The binder covers a largely hydrophobic stretch of an alpha-glucanase, where several β-strands lie among loops and short helices. The starting design is a 67-residue minibinder whose C-terminal strand pairs with the target's backbone on both sides. All structures and binding outcomes here come from computer prediction, with nothing measured in an assay.

Target: MRLLFRFAVSAALIAQAQAKAVFAHLMVGNTENYTSSDWADDMLKAKKAHIDAFALNTAYGEAVNEGALVAAFSAASAVGLQLFFSFDYAGRGPWPQDTVIEYITKYASSGTYFHHNGKPFVSTFEGPDNANDWISIKAQTGCFFMPDWSSLGAKKAMTAGGGVADGLFSWAAWPWGYWDMWTYSDASYRDYLGGKPYMMPISPWFYQRSRQSNANNAKSN

Starting binder: MRVRKVTIEEKDGDIYIKLTFKKGESDEFLENLRKLGNEIVEVERDEKGRIKSVTFKPPDEFIMIFI

Here is the predicted structure of the unmutated complex.
Amino acid sequence: MRLLFRFAVSAALIAQAQAKAVFAHLMVGNTENYTSSDWADDMLKAKKAHIDAFALNTAYGEAVNEGALVAAFSAASAVGLQLFFSFDYAGRGPWPQDTVIEYITKYASSGTYFHHNGKPFVSTFEGPDNANDWISIKAQTGCFFMPDWSSLGAKKAMTAGGGVADGLFSWAAWPWGYWDMWTYSDASYRDYLGGKPYMMPISPWFYQRSRQSNANNAKSN
Amino acid sequence: MRVRKVTIEEKDGDIYIKLTFKKGESDEFLENLRKLGNEIVEVERDEKGRIKSVTFKPPDEFIMIFI
Repeated sequence: MRLLFRFAVSAALIAQAQAKAVFAHLMVGNTENYTSSDWADDMLKAKKAHIDAFALNTAYGEAVNEGALVAAFSAASAVGLQLFFSFDYAGRGPWPQDTVIEYITKYASSGTYFHHNGKPFVSTFEGPDNANDWISIKAQTGCFFMPDWSSLGAKKAMTAGGGVADGLFSWAAWPWGYWDMWTYSDASYRDYLGGKPYMMPISPWFYQRSRQSNANNAKSN
Repeated sequence: MRVRKVTIEEKDGDIYIKLTFKKGESDEFLENLRKLGNEIVEVERDEKGRIKSVTFKPPDEFIMIFI
């Protein structure tokens, strides 16, 4: 017996079912050798795959950052892809608060910076020790803040910085310690979120089970 | 990771994600998807009854794909 396709049910809700956003993670530190054509090629592939924005993982103080970000936002404008920052607090240490504000302020006015409900969308990789910084960062930038504070777990992440997170992302679904994203339960995250949004991770190109790969959420080499 | 390919399909404002696996997955994978609040739309199985692909609708407003 053939299962009925459910797409027809969704047609009656088109105006109410706002398009969910799908992002692709991109490590800015890995783009040292990118030409403008490389940026454009990646962004065209993302558009074909219906990716709404690149999440630009950006580590503090890397020499590549300035040139790469200028090139990325220029290519995004030309191709029509959106971008947002995912500030990496683990790679090169914590971001200074004022530098985060400067980066968001500089790029969020771009027509290619991804917004949610009119707010510049921002995420992190780790950085829970800096949770209090985000009280002022949000006040000064108006950003929509969805950190990955996987090291805290959902309960502590929702109270950090006096509850500053607008929602949570979890890197724990990345196969740290031999987990597949899909075999890990994130139900506890949704319980603690209390109706705030969750960003669900998927790792489709990565088939790996290794205890030696325990560096995904740490700075080990 | 066991996933060979991700296909993202947008229809009527909803996102539908199809995962195609390098090897067939067990039914436990579907059980885990449901635990996470995903709505299973379609499942394709190989000759051994393993899951060759699954199409589902995530409950979440945002999805992050690691490529």

Each candidate is compared with the parent sequence, the best design so far. Edited residues belong to the binder, and the residues they touch belong to the target.

Problem: E9, on the first strand, has no steady contact, and K57, on the fourth, grazes K20. Does predicted binding rise after E9→D/K57→I?

Solution: Yes, it rises, and this becomes the parent sequence. D9 brushes H50, and I57 still only grazes K20. Removing a positive charge near that lysine may help, but such faint contacts explain little.

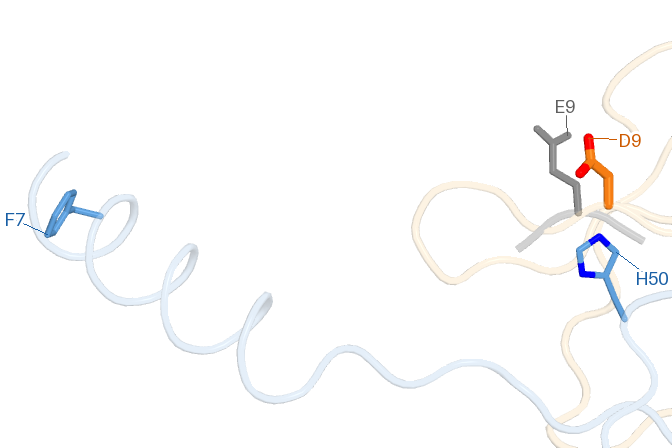
E9→D near target F7 and H50, with the old side chain gray, the new one orange and target residues blue. Here and below, any dashes link polar atoms that lie close in one sampled model; the text counts only contacts that most of the models share.

Problem: Loop residue G13 skims Q18 and K20, while E61 makes a backbone hydrogen bond with A21. Is G13→W/E61→Y a predicted improvement?

Solution: No, it's a large step backward. W13 finds no steady partner, Y61 keeps the bond and lies against K20 and P197, and the binder shifts position. Two bulky rings may be hard to accommodate together.

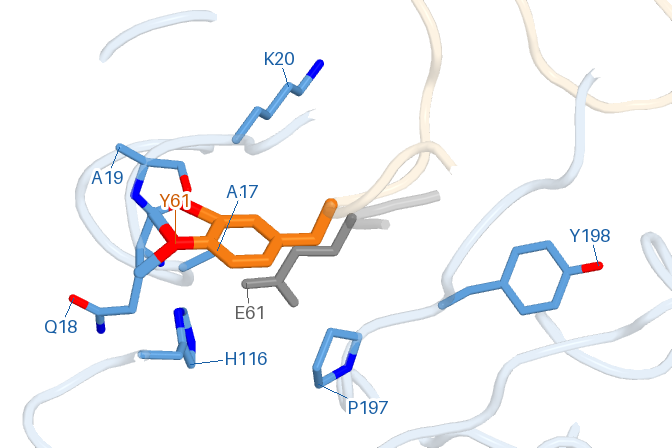
E61→Y beside target K20, H116 and P197.

Problem: L36, on the helix, rests against D186 and hydrogen-bonds to R190 through its backbone. G13 skims Q18 and K20. Is G13→A/L36→F expected to bind worse?

Solution: No, about equally, so the parent sequence stays. A13 brushes A17, and F36 keeps the bond while moving onto T183 and A187, apparently an even trade.

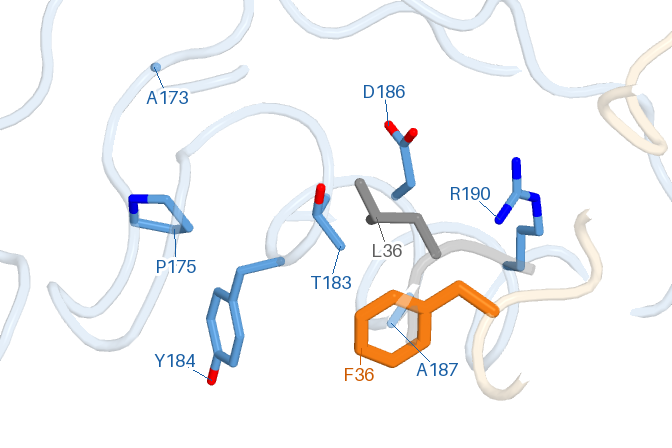
L36→F near target T183, A187 and R190.

Problem: E10, on the first strand, grazes H50, and terminal I67 lightly touches A24, H25 and W205. Does computed binding rise after E10→R/I67→G?

Solution: Yes, and both edits are kept. R10 forms a salt bridge with D52 and a hydrogen bond to the H50 backbone, while G67's backbone bonds to W205. A positive charge plausibly suits acidic D52 better, though either edit could be responsible.

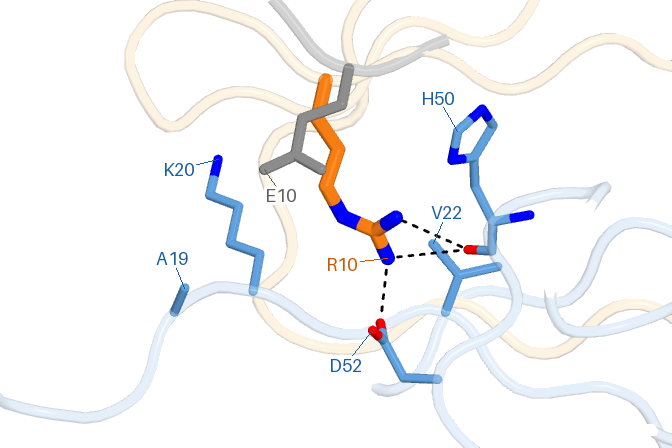
E10→R near target H50 and D52.

Problem: Neither E28, on the helix, nor G37, just beyond it, has a steady contact. Does E28→R/G37→P improve on the parent sequence in the prediction?

Solution: No, it's on par and is set aside. R28 meets W179 and P37 meets R190, but binder L36 loses its bond to R190, perhaps cancelling the gains.

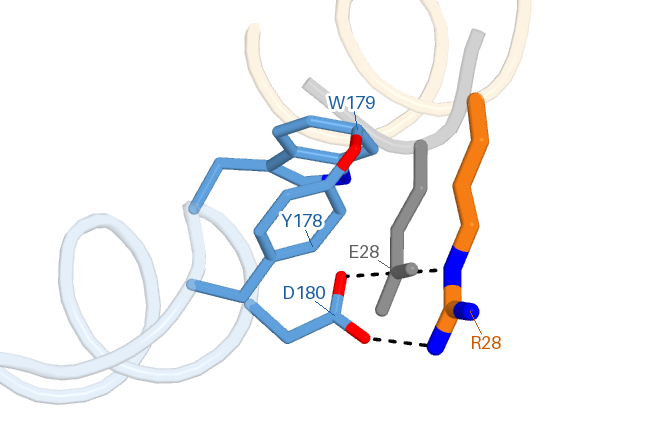
E28→R near target Y178, W179 and D180.

Problem: In the current parent sequence, R2 near the N-terminus and F21 on the second strand lack steady contacts, and G13 grazes K20. Is R2→V/G13→L/F21→Y predicted to bind worse?

Solution: No, about equally, and nothing carries forward. V2 brushes F206, L13 leans on Q18, Y21 finds no partner, and binder V3 leaves P204. These peripheral changes seem to matter little.

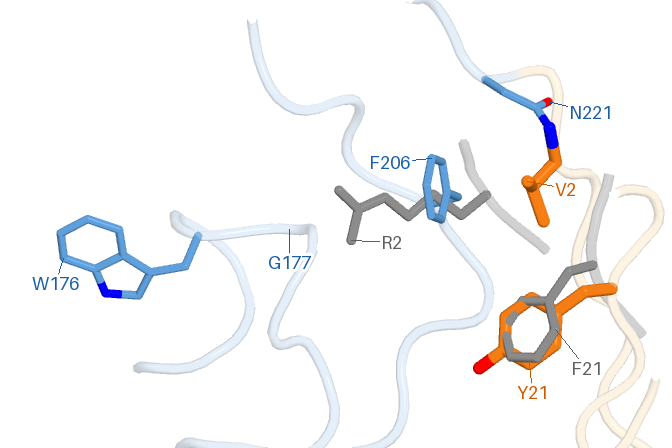
R2→V and F21→Y, with target W176 and F206.

Problem: I8, on the first strand, touches V22 and H50. On the C-terminal strand, F62 fills a pocket including F23, F121, F144 and P197, and F66 contacts residues including H25, F169 and W171. Does modelled binding rise after I8→R/F62→L/F66→M?

Solution: No, it falls sharply. R8 trades its contacts for I51 and a bond to the A49 backbone, L62 no longer reaches F144 or P197, and M66 loses H25. An underfilled pocket at 62 and a charge beside hydrophobic V22 are both plausible causes.

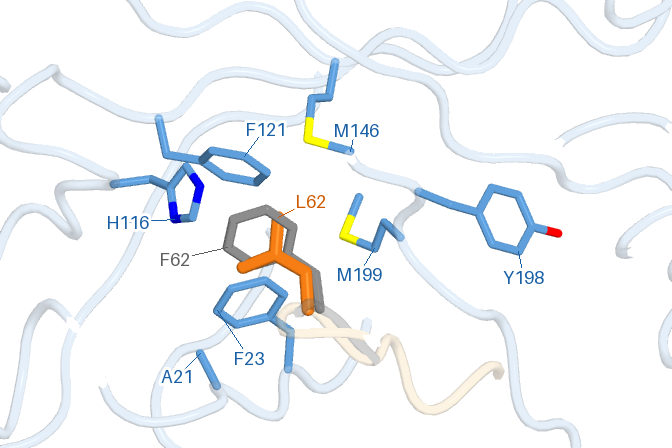
F62→L among target F23, F121 and M146.

Problem: R10 bonds to H50 and D52, L33 on the helix has no steady contact, and I65 on the C-terminal strand sits against V22 and I202. Is R10→L/L33→V/I65→V a predicted improvement?

Solution: No, it's a step backward. V33 reaches W179, but L10 loses both polar bonds, and V65 retains only its backbone pairing. Either loss could account for the drop.

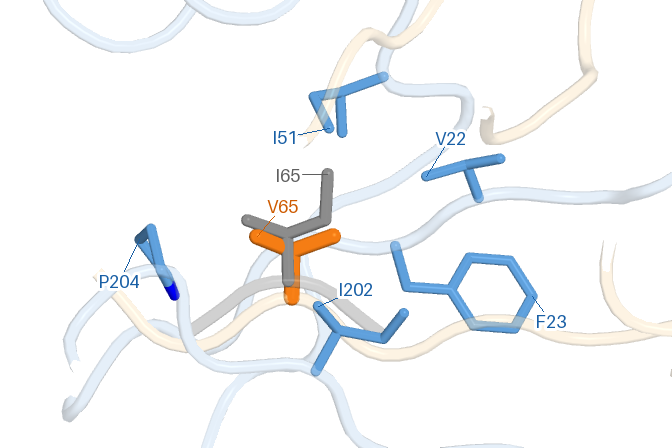
I65→V near target V22 and I202.

Problem: I8 lies against V22 and H50. Is I8→V alone expected to bind worse?

Solution: No, better, and it becomes the parent sequence. V8 touches the same two residues, so the contacts offer no clear reason. The smaller side chain may simply fit more comfortably.

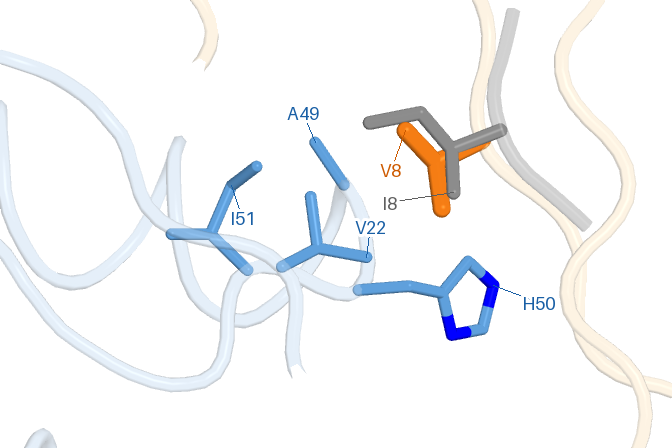
I8→V beside target V22 and H50.

Problem: D9 grazes H50, while L36 covers T183, D186 and A187 and bonds to R190. Does predicted binding rise after D9→Y/L36→Q?

Solution: No, it falls. Y9 has no steady partner, and Q36 keeps the bond but otherwise settles only on S185. A polar amide may cover this patch less well than leucine.

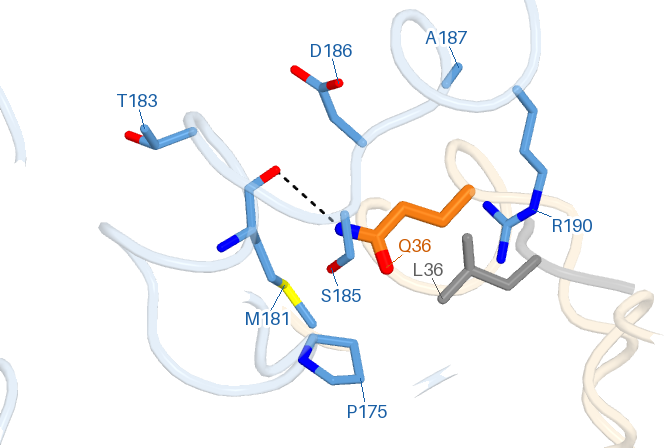
L36→Q near target S185, D186 and R190.

Problem: Along the helix, E28 has no steady contact, F29 brushes W182, and L36 holds its patch beside R190. Is E28→K/F29→Y/L36→M a computed improvement?

Solution: No, it's a step backward. K28 finds no partner, and Y29 contacts W176 and W182. M36 presses against R190 but loses the backbone bond and T183. The contacts don't single out a cause.

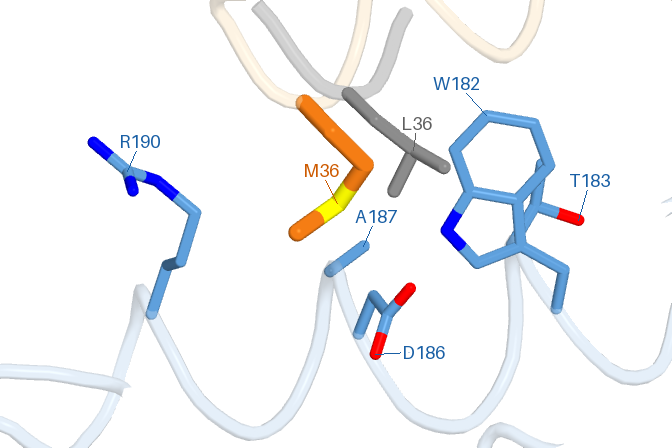
L36→M near target D186, A187 and R190.

Problem: R10 pairs with D52 and bonds to the K20 and H50 backbones. F66 contacts H25, F169, W171, P201 and S203. Is R10→K/F66→G predicted to bind worse?

Solution: No, about equally, so the parent sequence stands. K10 keeps the salt bridge, G66 keeps only its backbone bond with I202, and binder M64 now reaches W171. The ring at 66 seems dispensable here, perhaps because its neighbor partly fills in.

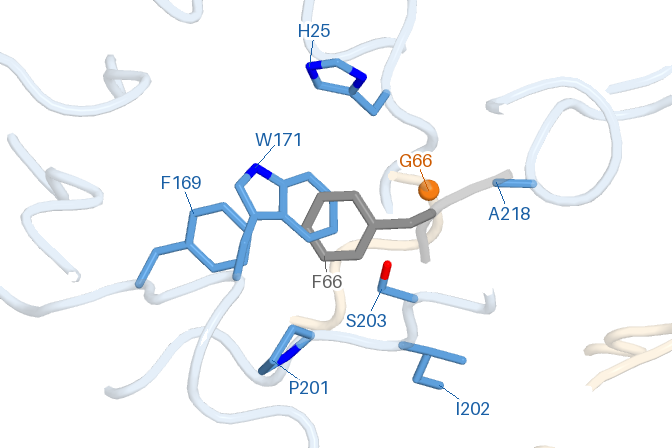
F66→G near target F169, W171 and I202.

Problem: L36 covers T183, D186 and A187. M64 nestles among F23, H25, A55, F169 and M199, with F66 nearby against W171. Does computed binding rise after L36→I/M64→K/F66→V?

Solution: No, it falls. I36 swaps A187 for W182, K64 loses A55, and V66 loses H25 and P201. Since glycine is tolerated at 66, burying lysine's charge in a greasy pocket is the likelier problem.

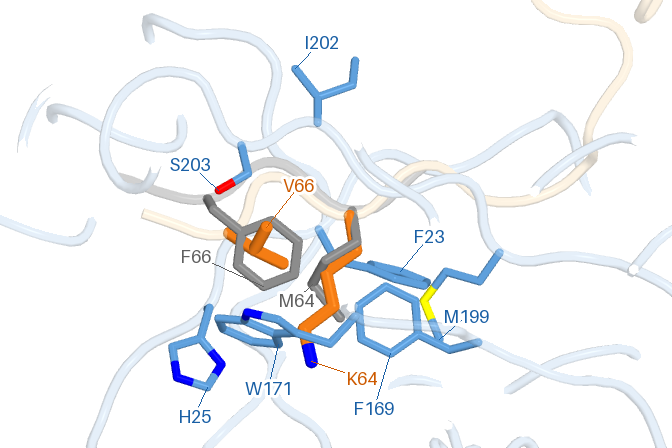
M64→K and F66→V near target F23, F169 and W171.

Problem: V3, in the N-terminal loop, touches P204. D14, on the second strand, has no steady contact, and loop residue P59 grazes K20 and R190. Is V3→I/D14→E/P59→K a predicted improvement?

Solution: Yes, and all three edits are kept. I3 stays on P204, K59 skims K20, and E14 forms a salt bridge with K20. Glutamate's extra reach is an appealing explanation, though it isn't tested alone.

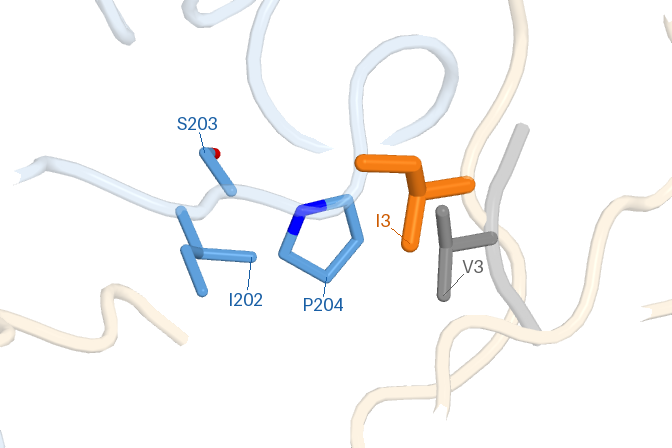
V3→I beside target P204.

Problem: R2 now rests on W205, and E61 pairs with the A21 backbone. Is R2→Y/E61→I expected to bind worse?

Solution: No, about equally, and the parent sequence stays. Y2 also rests on W205, while I61 keeps the pairing and adds K20 and P197. The backbone at 61 probably matters more than this extra packing.

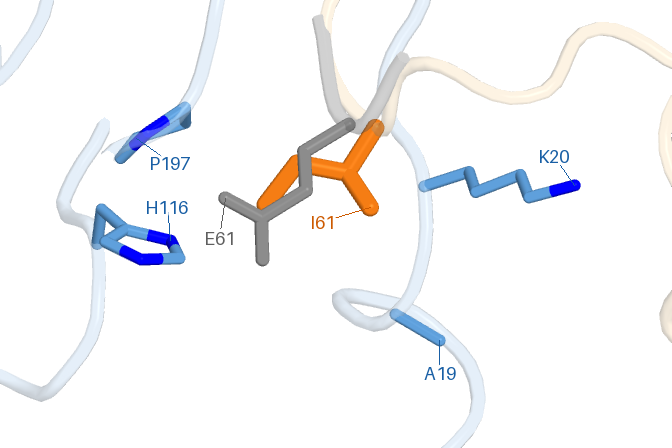
E61→I near target K20 and P197.

The best design overall carries V3→I/I8→V/E9→D/E10→R/D14→E/K57→I/P59→K/I67→G. It is predicted to bind far better than the start, with a confidently modelled interface.

Final binder: MRIRKVTVDRKDGEIYIKLTFKKGESDEFLENLRKLGNEIVEVERDEKGRIKSVTFIPKDEFIMIFG

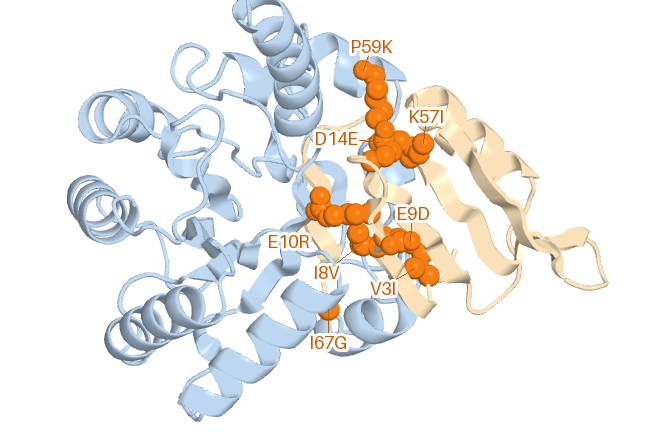
The final complex, with the target pale blue, the binder pale orange and the changed side chains as orange spheres.

The predictions favor a binder whose residues 61 to 66 pair with the target's backbone along A21 to H25 and M200 to I202. That strand does best with phenylalanine at 62, methionine at 64 and isoleucines at 63 and 65, while 66 can give up its ring. Around it, the favored designs have valine at 8, a positive charge at 10 facing target D52, glutamate at 14 facing target K20, and a hydrophobic residue such as leucine at 36.

Though the evidence comes from combined edits, the predictions argue against charges at 8 or 64, smaller side chains at 62 or 65, leucine at 10, glutamine at 36, and large aromatics at 13 and 61 together.